# Changing a minibinder against glutamate racemase

The target is glutamate racemase from Clostridium.

Target sequence: MSIIEATCDEVKRRNISKVGLLETIFTMNGEFFKKPFTKNHIEVITPTDEEREFVNQKISQELELGIVKEETLLAFLKIIQRMKVENGIQAIILGCTEFPLLVKGVKTPVDCLDTMQIHIETLVNMIIDN

Starting binder sequence: MDELQEAIREVRRKLRQIQRKIDRVVDELENNPHLSKSTKEQYTRRLRVYAKQYKRLMDEAAMLIEAYRRRNQ

Predicted complex (target, then binder):
């Protein structure tokens, strides 16, 4: 079971039909992450082109270097809030470890779904049930 | 170099290492048809260890990031 399939199963379990996605810019621009969600009638919404570039730039310029700025966090939270208000996302998928790190312990506009955490837990549960 | 910044970078590096270790185990479980039941059980125990390590590192990162924010208020 892939990390994408595990994440889709968790979104389904939560009865979510519209979910945001923050990942590498390669993943957000592609279709491969979205396919299992579309098959299950779940809409995956990514930030705007400008927002995706901003997030990608800040991760490489700040978080990868161990720099944590409140301004960057607040801008990230504004993007999530816009997706909640304008696109109706019910949760946001955080597909790189940089994103869960940035928001851990922070109040966010919607629930954050850490794909790594979900994948690990799903794999352990699958093996136990067999 | 700022010790707190370096600590945050180190936690991030360890998280990437755990991700790579998990990917290797998943690849073996899915693509090796000759795995014994005993070997599959070993991989399951390993995945549980990685899950605990992941959670511990994320908790450590939260503490480091909170310290970073307090210092910059």
């Amino acid at each position: 079971m892939s990390i994408i399939e595990a994440t889709c199963d968790e979104v389904k379990r939560r009865n979510i039909s519209k979910v945001g996605l923050l990942e590498t810019i390669f993943t957000m621009n592609g279709e491969f992450f979205k396919k299992p969600f579309t098959k299950n009638h779940i809409e995956v919404i990514t930030p705007t082109d400008e927002e995706r570039e901003f997030v990608n730039q800040k991760i490489s310029q700040e978080l990868e270097l161990g720099i944590v700025k409140e301004e960057t966090l607040l801008a990230f939270l504004k993007i999530i809030q816009r997706m909640k208000v304008e696109n109706g996302i019910q949760a946001i998928i955080l597909g790189c470890t940089e994103f869960p790190l940035l928001v851990k312990g922070v109040k966010t506009p919607v629930d954050c779904l850490d794909t790594m955490q979900i994948h690990i837990e799903t794999l352990v549960n699958m093996i136990i049930d067999n | 170099m700022d010790e707190l910044q370096e600590a945050i970078r180190e936690v991030r590096r360890k998280l990437r290492q755990i991700q790579r270790k998990i990917d290797r185990v998943v690849d073996e479980l899915e693509n090796n048809p000759h795995l014994s039941k005993s070997t599959k059980e070993q991989y399951t125990r390993r995945l549980r260890v990685y899950a605990k390590q992941y959670k511990r590192l994320m908790d450590e990162a939260a503490m480091l990031i909170e310290a970073y924010r307090r210092r910059n208020q």

Every structure here is computed, and every statement about binding rests on a prediction rather than a measurement.

## Step 1: Gln5Ile/Arg12Lys/Arg16Lys/Arg48Tyr

Applied to the starting binder, Gln5Ile/Arg12Lys/Arg16Lys/Arg48Tyr gives a predicted loss. In the binder's first helix, Gln5 rests on the target's Gly66, Arg12 forms a salt bridge with the target's Glu98, and Arg16 only grazes that glutamate. Arg48, in the second helix, lies against the target's Val124 and Ile128. The variant cannot be placed reliably, and no single change can be blamed. The starting binder remains the working design.

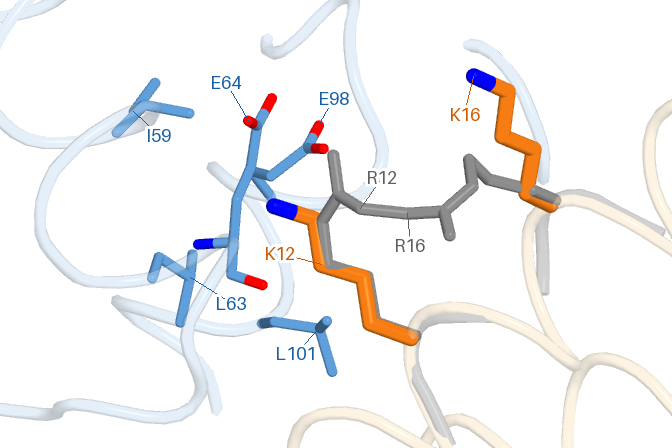
Arg12Lys/Arg16Lys, laid onto the earlier pose near the target's Glu64, Glu98 and Leu101, with old side chains gray, new ones orange and target residues blue. The close-ups each come from a single predicted structure, whose polar contacts are dashed; the discussion ignores those that don't recur across predictions.

## Step 2: Tyr54Phe

Tyr54Phe is predicted to impair binding. The tyrosine, in the second helix, hydrogen-bonds to the target's Asp114 and packs against that residue, Met116, Gln117 and Ile120. Phenylalanine keeps the ring without the hydroxyl, and the model no longer settles on a pose. A wholly nonpolar ring may sit poorly beside the aspartate in this design, though that does not make the hydrogen bond essential. The change is dropped.

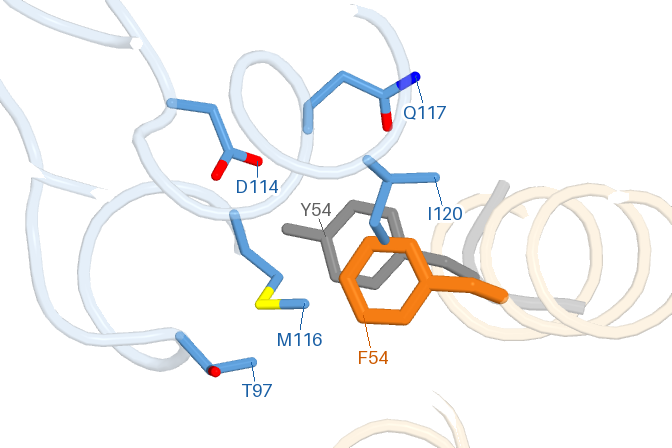
Tyr54Phe with the target's Asp114, Met116, Gln117 and Ile120.

## Step 3: Met58Asp

With Met58Asp, the modelled interaction gets weaker. This second-helix methionine lies across the target's Pro100, Leu101 and Lys104, and the variant has no dependable bound position. Aspartate is short, charged and costly to remove from water, so it probably covers this largely nonpolar surface badly, even with a lysine nearby. Methionine stays.

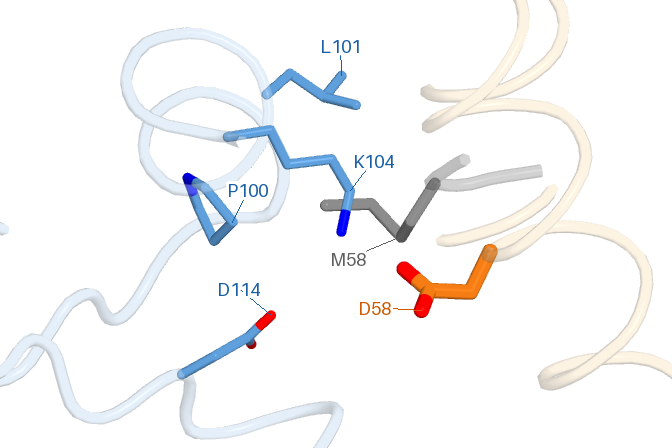
Met58Asp with the target's Pro100, Leu101, Lys104 and Asp114.

## Step 4: Ala61Tyr

Ala61Tyr brings a predicted loss. One helical turn beyond the binder's Met58, the alanine sets its methyl group against the target's Leu101. With tyrosine there, the binder's placement becomes uncertain. The likely reason is that the helix runs too close to the target to admit a ring. The working design is unchanged.

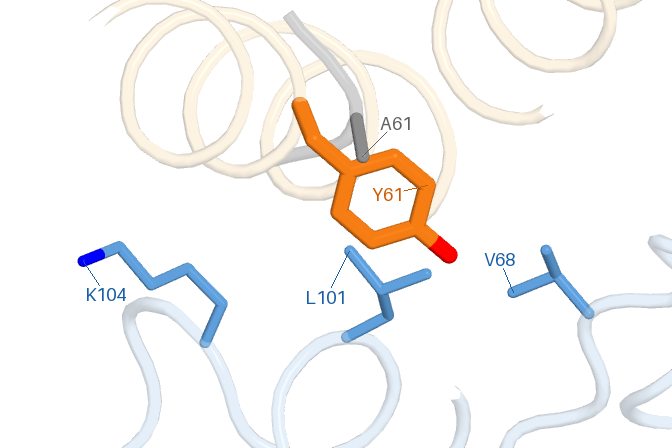
Ala61Tyr with the target's Val68, Leu101 and Lys104.

## Step 5: Arg48Trp/Met58Asp/Asp59Trp/Ala61Trp

The modelled interaction gets weaker with Arg48Trp/Met58Asp/Asp59Trp/Ala61Trp. All four changes lie in the second helix, where the original residues touch the target's Val124 and Ile128, cover its Leu101 and, through the binder's Asp59, form a salt bridge with its Lys104. No trustworthy pose emerges. Met58Asp is unfavorable alone and position 61 again receives a ring, so the result says little about the other tryptophans. None is kept.

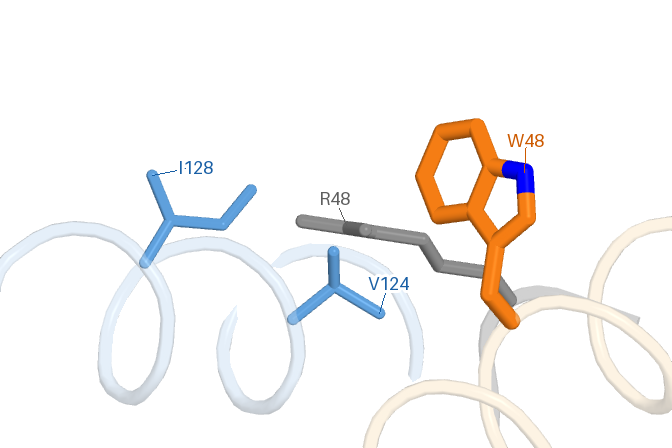
Arg48Trp, laid onto the earlier pose beside the target's Val124 and Ile128.

## Step 6: Arg69Ser

Arg69Ser is predicted to impair binding. Near the end of the second helix, the arginine reaches out to hydrogen-bond with the backbone of the target's Leu102. The serine variant yields no clear arrangement of the complex. Serine may simply be too short to reach the target from here, and arginine is retained.

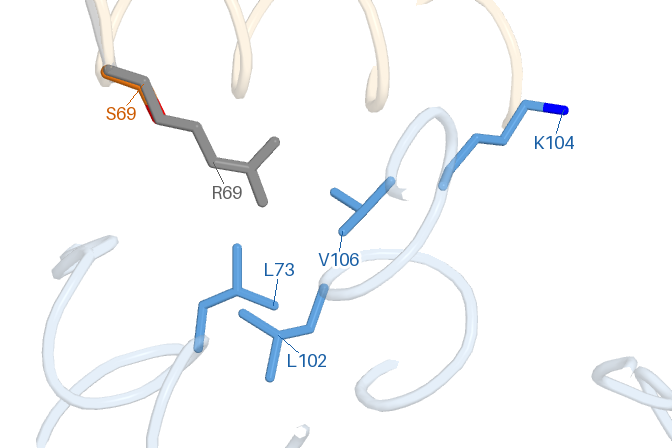
Arg69Ser, laid onto the earlier pose near the target's Leu73, Leu102 and Lys104.

## Step 7: Val26Ala

Val26Ala produces a large predicted gain. Both residues pack against the target's Leu123 from the first helix, but contacts shift elsewhere. The binder's Arg16 gains a salt bridge with the target's Glu98, its Ile22 meets the target's His119, and its Lys40 meets the target's Ile127. Meanwhile, the binder's Arg48 leaves the target's Val124 and Ile128, and its Tyr54 leaves the target's Gln117.

Alanine is smaller than valine and better suited to a helix, so it plausibly lets the binder settle into a better fit. This variant becomes the working design.

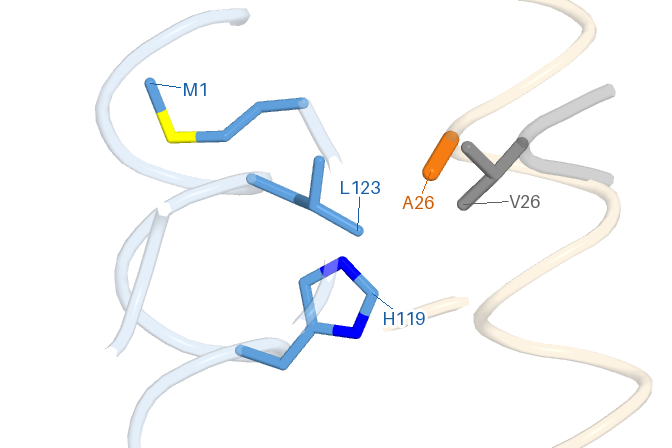
Val26Ala with the target's Met1, His119 and Leu123.

## Step 8: Arg16Lys

Arg16Lys leaves predicted binding about the same. Lysine makes the same salt bridge from the first helix to the target's Glu98 as arginine does, suggesting that either long, positive side chain can serve. The working design keeps arginine.

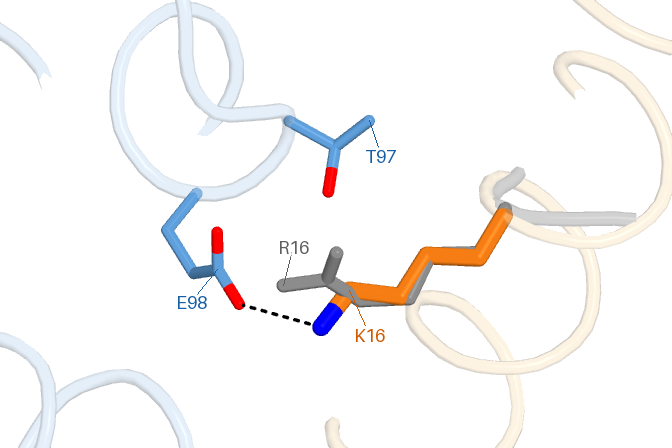
Arg16Lys with the target's Thr97 and Glu98.

## Step 9: Asp59Val

The modelled interaction holds level with Asp59Val. The aspartate's salt bridge to the target's Lys104 disappears, and valine finds no lasting contact. Elsewhere, the binder's Gln19 gains a hydrogen bond to the target's His119. Either the salt bridge contributes little or the new bond offsets its loss. The change is not adopted.

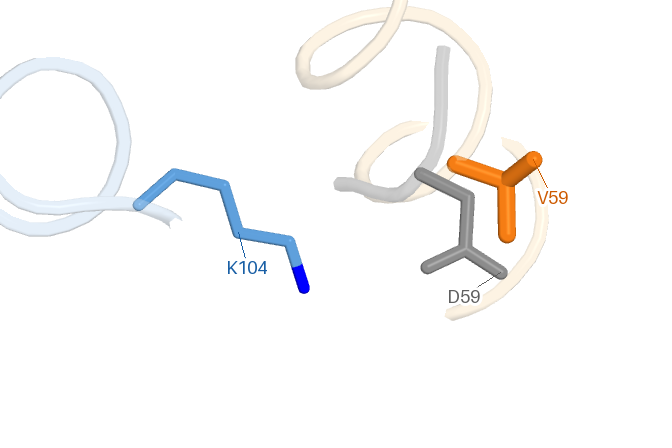
Asp59Val with the target's Lys104.

## Step 10: Leu15Val

Leu15Val gives neither a predicted gain nor a loss. From the first helix, leucine touches the target's Thr97 and Leu101. The shorter valine keeps the threonine contact and trades the target's Leu101 for Met116. One nonpolar contact seems to stand in for another, and leucine stays.

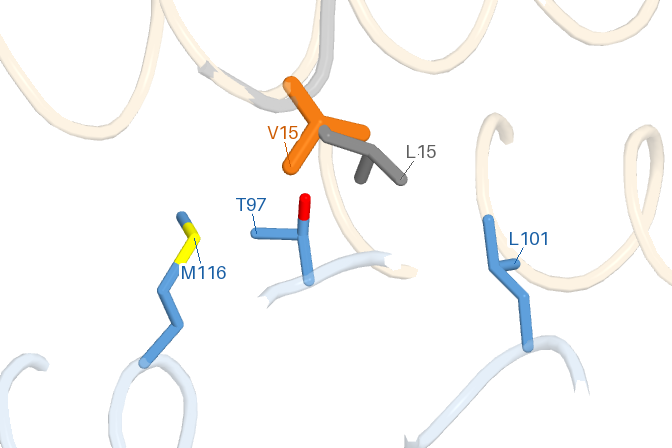
Leu15Val with the target's Thr97, Leu101 and Met116.

## Step 11: Arg9Ile

Predicted binding is essentially unchanged by Arg9Ile. This first-helix arginine hydrogen-bonds to the backbone of the target's Glu64 and leans on its Leu65. Isoleucine gives up the bond but lies against both Leu65 and Gly66, apparently an even exchange. It is not carried forward.

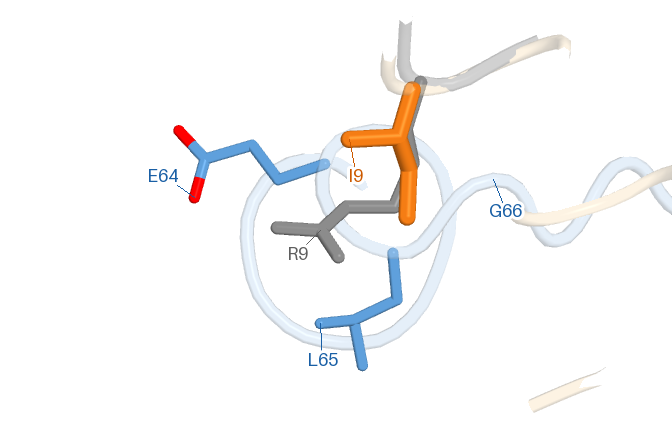
Arg9Ile with the target's Glu64, Leu65 and Gly66.

## Step 12: Thr44Val

Thr44Val is predicted to improve binding. In the second helix, threonine only brushes the target's Val124 and Ile127, whereas valine packs properly against Ile127. The two side chains have nearly the same shape, with a methyl replacing the hydroxyl, so the gain probably reflects a better chemical match to this nonpolar stretch of target helix. Val44 joins Ala26 in the working design.

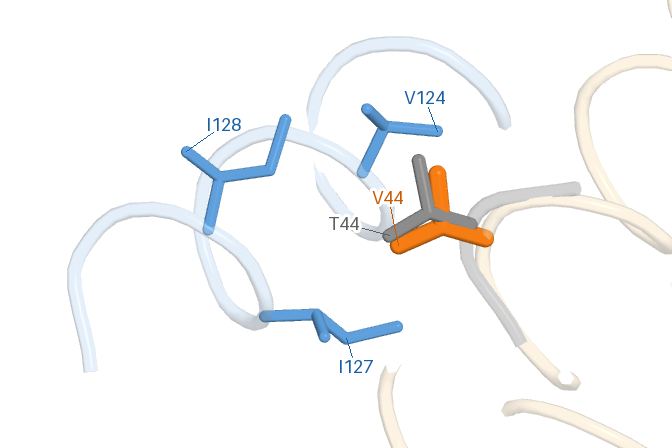
Thr44Val with the target's Val124, Ile127 and Ile128.

## Step 13: Met1Glu/Arg12Gln/Leu15Trp/Tyr68Arg

Met1Glu/Arg12Gln/Leu15Trp/Tyr68Arg results in a predicted loss. The binder's first residue has no stable contact in either form. Gln12 gives up packing on the target's Leu101 but hydrogen-bonds to the backbone of its Leu63 and Gly66. Trp15 adds a hydrogen bond to the target's Thr97 and contact with its Glu98. Arg68 replaces tyrosine's packing on the target's Ile67 and Val68 with a bond to the Gly66 backbone.

The binder's Gln5 also loses its packing on the target's Gly66, and its Arg69 loses the backbone bond. The new polar contacts may not repay what is lost, although the changes cannot be judged separately. The set is discarded.

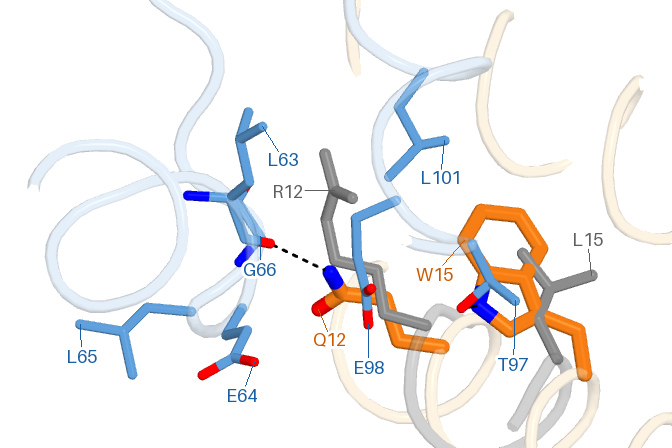
Arg12Gln/Leu15Trp with the target's Leu63, Gly66, Thr97, Glu98 and Leu101.

## Step 14: Ala51Leu

Ala51Leu makes no appreciable difference to the modelled interaction. Alanine touches the target's Ile120 from the second helix, and leucine extends to its Gln117 as well. There seems to be room for a larger residue, but little reward for reaching a polar neighbor. Alanine stays.

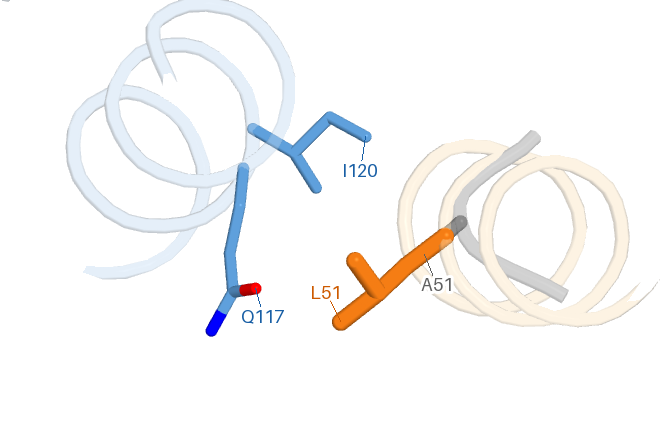
Ala51Leu with the target's Gln117 and Ile120.

## Step 15: Arg12Met/Asn31Ala/Ile65Met/Arg69Met

With Arg12Met/Asn31Ala/Ile65Met/Arg69Met, predicted binding holds steady. Met12 preserves packing on the target's Glu98 and Leu101, and Met65 preserves it on the target's Val68 and Leu101. Position 31 has no persistent contact before or after. Met69 exchanges the backbone hydrogen bond for packing on the target's Val68 and Glu70, while the binder's Ile18 picks up the target's Met116. Long, flexible methionines appear able to substitute here, at least together. The working design stands.

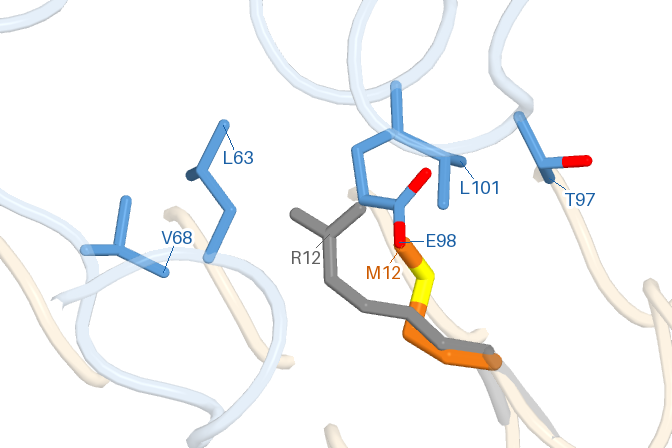
Arg12Met with the target's Thr97, Glu98 and Leu101.

## Step 16: Leu47Met

Leu47Met makes the modelled interaction weaker. Leucine, in the second helix, lies against the target's Leu123 and Val124, and methionine touches these plus Ile120. The binder's Tyr54 also gains contact with the target's Ile120, while its Ala51 loses it. These contacts do not explain the loss, though branched leucine may fit more snugly. It remains in place.

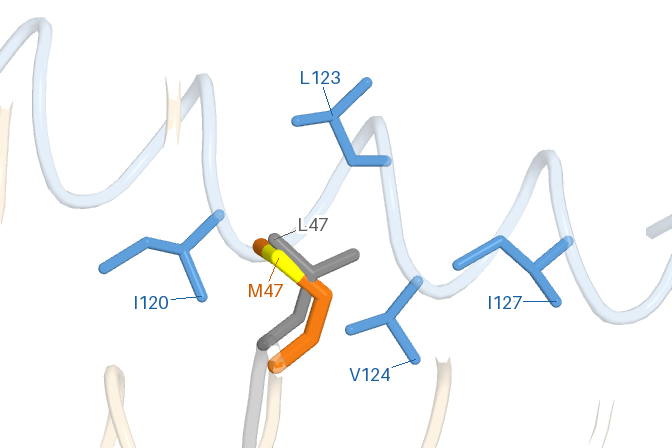
Leu47Met with the target's Ile120, Leu123, Val124 and Ile127.

## Step 17: Tyr54Leu

Tyr54Leu is predicted to be roughly neutral. Leucine stays against the target's Met116 but loses all contact with its Asp114, including the hydrogen bond. The binder's Ile18 takes over from Ile22 in touching the target's Met116. The bond therefore looks dispensable in this design. Phenylalanine's loss in step 2 could reflect its shape or the earlier design's different fit. Tyrosine is kept.

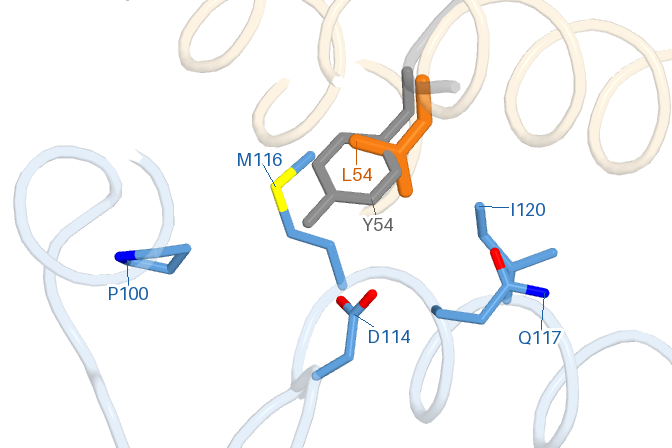
Tyr54Leu with the target's Asp114, Met116 and Ile120.

## Step 18: Gln5Ile/Asp23Asn/Tyr54Gln/Arg69Lys

A predicted loss follows Gln5Ile/Asp23Asn/Tyr54Gln/Arg69Lys. Ile5 still touches the target's Gly66 but cannot make glutamine's hydrogen bond to the Leu65 backbone. Position 23 only skims the target's His119 either way. Gln54 keeps the bond to the target's Asp114 and packing on its Met116, while Lys69 trades the backbone bond for a salt bridge with the target's Glu70.

Elsewhere, the binder's Gln19 bonds to the target's His119, and its Tyr68 slips off the target's Val68. The lost backbone bonds and packing may matter, but no cause is isolated. All four changes are dropped.

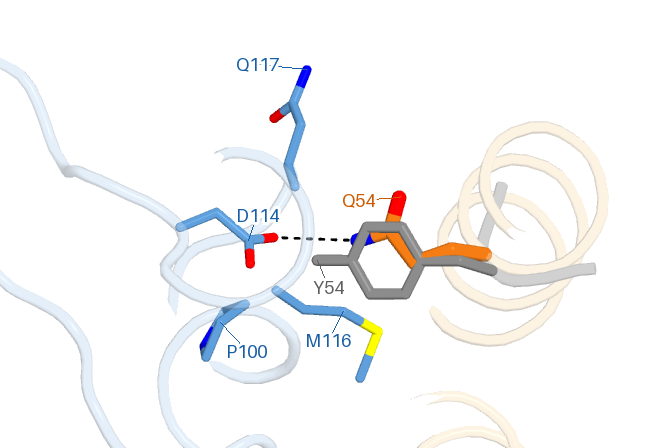
Tyr54Gln with the target's Asp114, Met116 and Gln117.

## Step 19: Arg9Leu/Arg12Met/Leu35Pro/Glu41Arg

Arg9Leu/Arg12Met/Leu35Pro/Glu41Arg yields a predicted gain. Leu9 packs against the target's Leu65 and Gly66, where arginine now touches only Leu65. Met12 keeps the contacts with the target's Glu98 and Leu101. Position 35, in the binder's loop, and position 41, in its second helix, have no steady contact before or after. The binder's Arg16 newly packs on the target's Thr97, and its Gln19 hydrogen-bonds to that threonine.

Better nonpolar packing or a stiffer loop could contribute, but similar changes at positions 9 and 12 bring no gain in steps 11 and 15. The credit belongs to the set, which enters the working design.

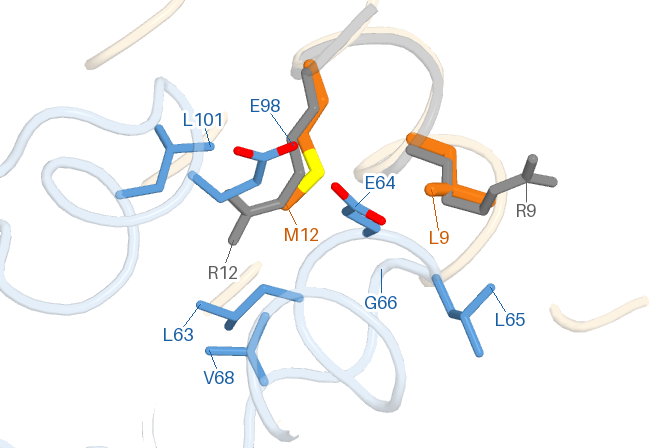
Arg9Leu/Arg12Met with the target's Leu65, Gly66, Glu98 and Leu101.

## The final design

The best design overall carries Arg9Leu/Arg12Met/Val26Ala/Leu35Pro/Glu41Arg/Thr44Val. It shows a large predicted gain over the start, and its interface is modelled with confidence.

Final binder sequence: MDELQEAILEVMRKLRQIQRKIDRVADELENNPHPSKSTKRQYVRRLRVYAKQYKRLMDEAAMLIEAYRRRNQ

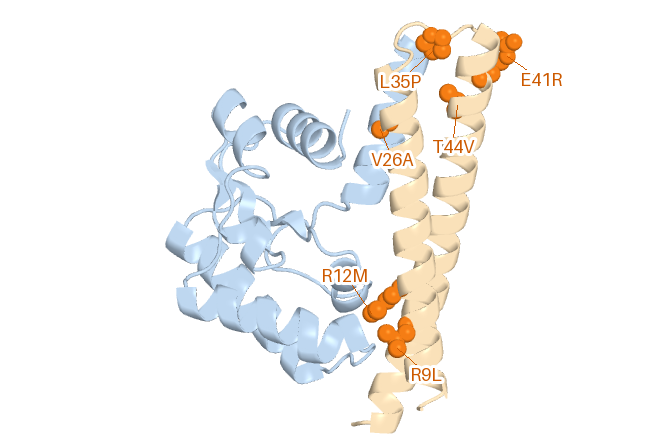
The final complex, with the target pale blue, the binder pale orange and side chains that differ from the start as orange spheres.

## What this target wants

The predictions favor close, mostly nonpolar packing from both binder helices. Along the target helix from Met116 to Ile127, the binder presents Ile22, Ala26, Leu29, Val44, Leu47 and Ala51. The clearest preferences are for a small residue at 26, valine over threonine at 44, and leucine over methionine at 47.

The target's Leu101 is another center, surrounded by the binder's Met12, Leu15, Met58, Ala61 and Ile65. Here the predictions favor a long nonpolar side chain at 58 and a small one at 61. Nearby, the binder's Ile8 and Leu9 cover the target's Gly66, and its Tyr68 rests on the target's Val68.

Polar contacts look more flexible. Arginine or lysine at binder position 16 pairs with the target's Glu98, position 54 accepts tyrosine or leucine, and the salt bridge from position 59 can go without predicted cost. Position 69 seems to need reach, with arginine the best-supported choice.

The predictions argue against aspartate at 58, a bulky ring at 61 and, at least in the starting design, phenylalanine at 54 or serine at 69. They favor matching size and polarity to the target surface over simply adding contacts.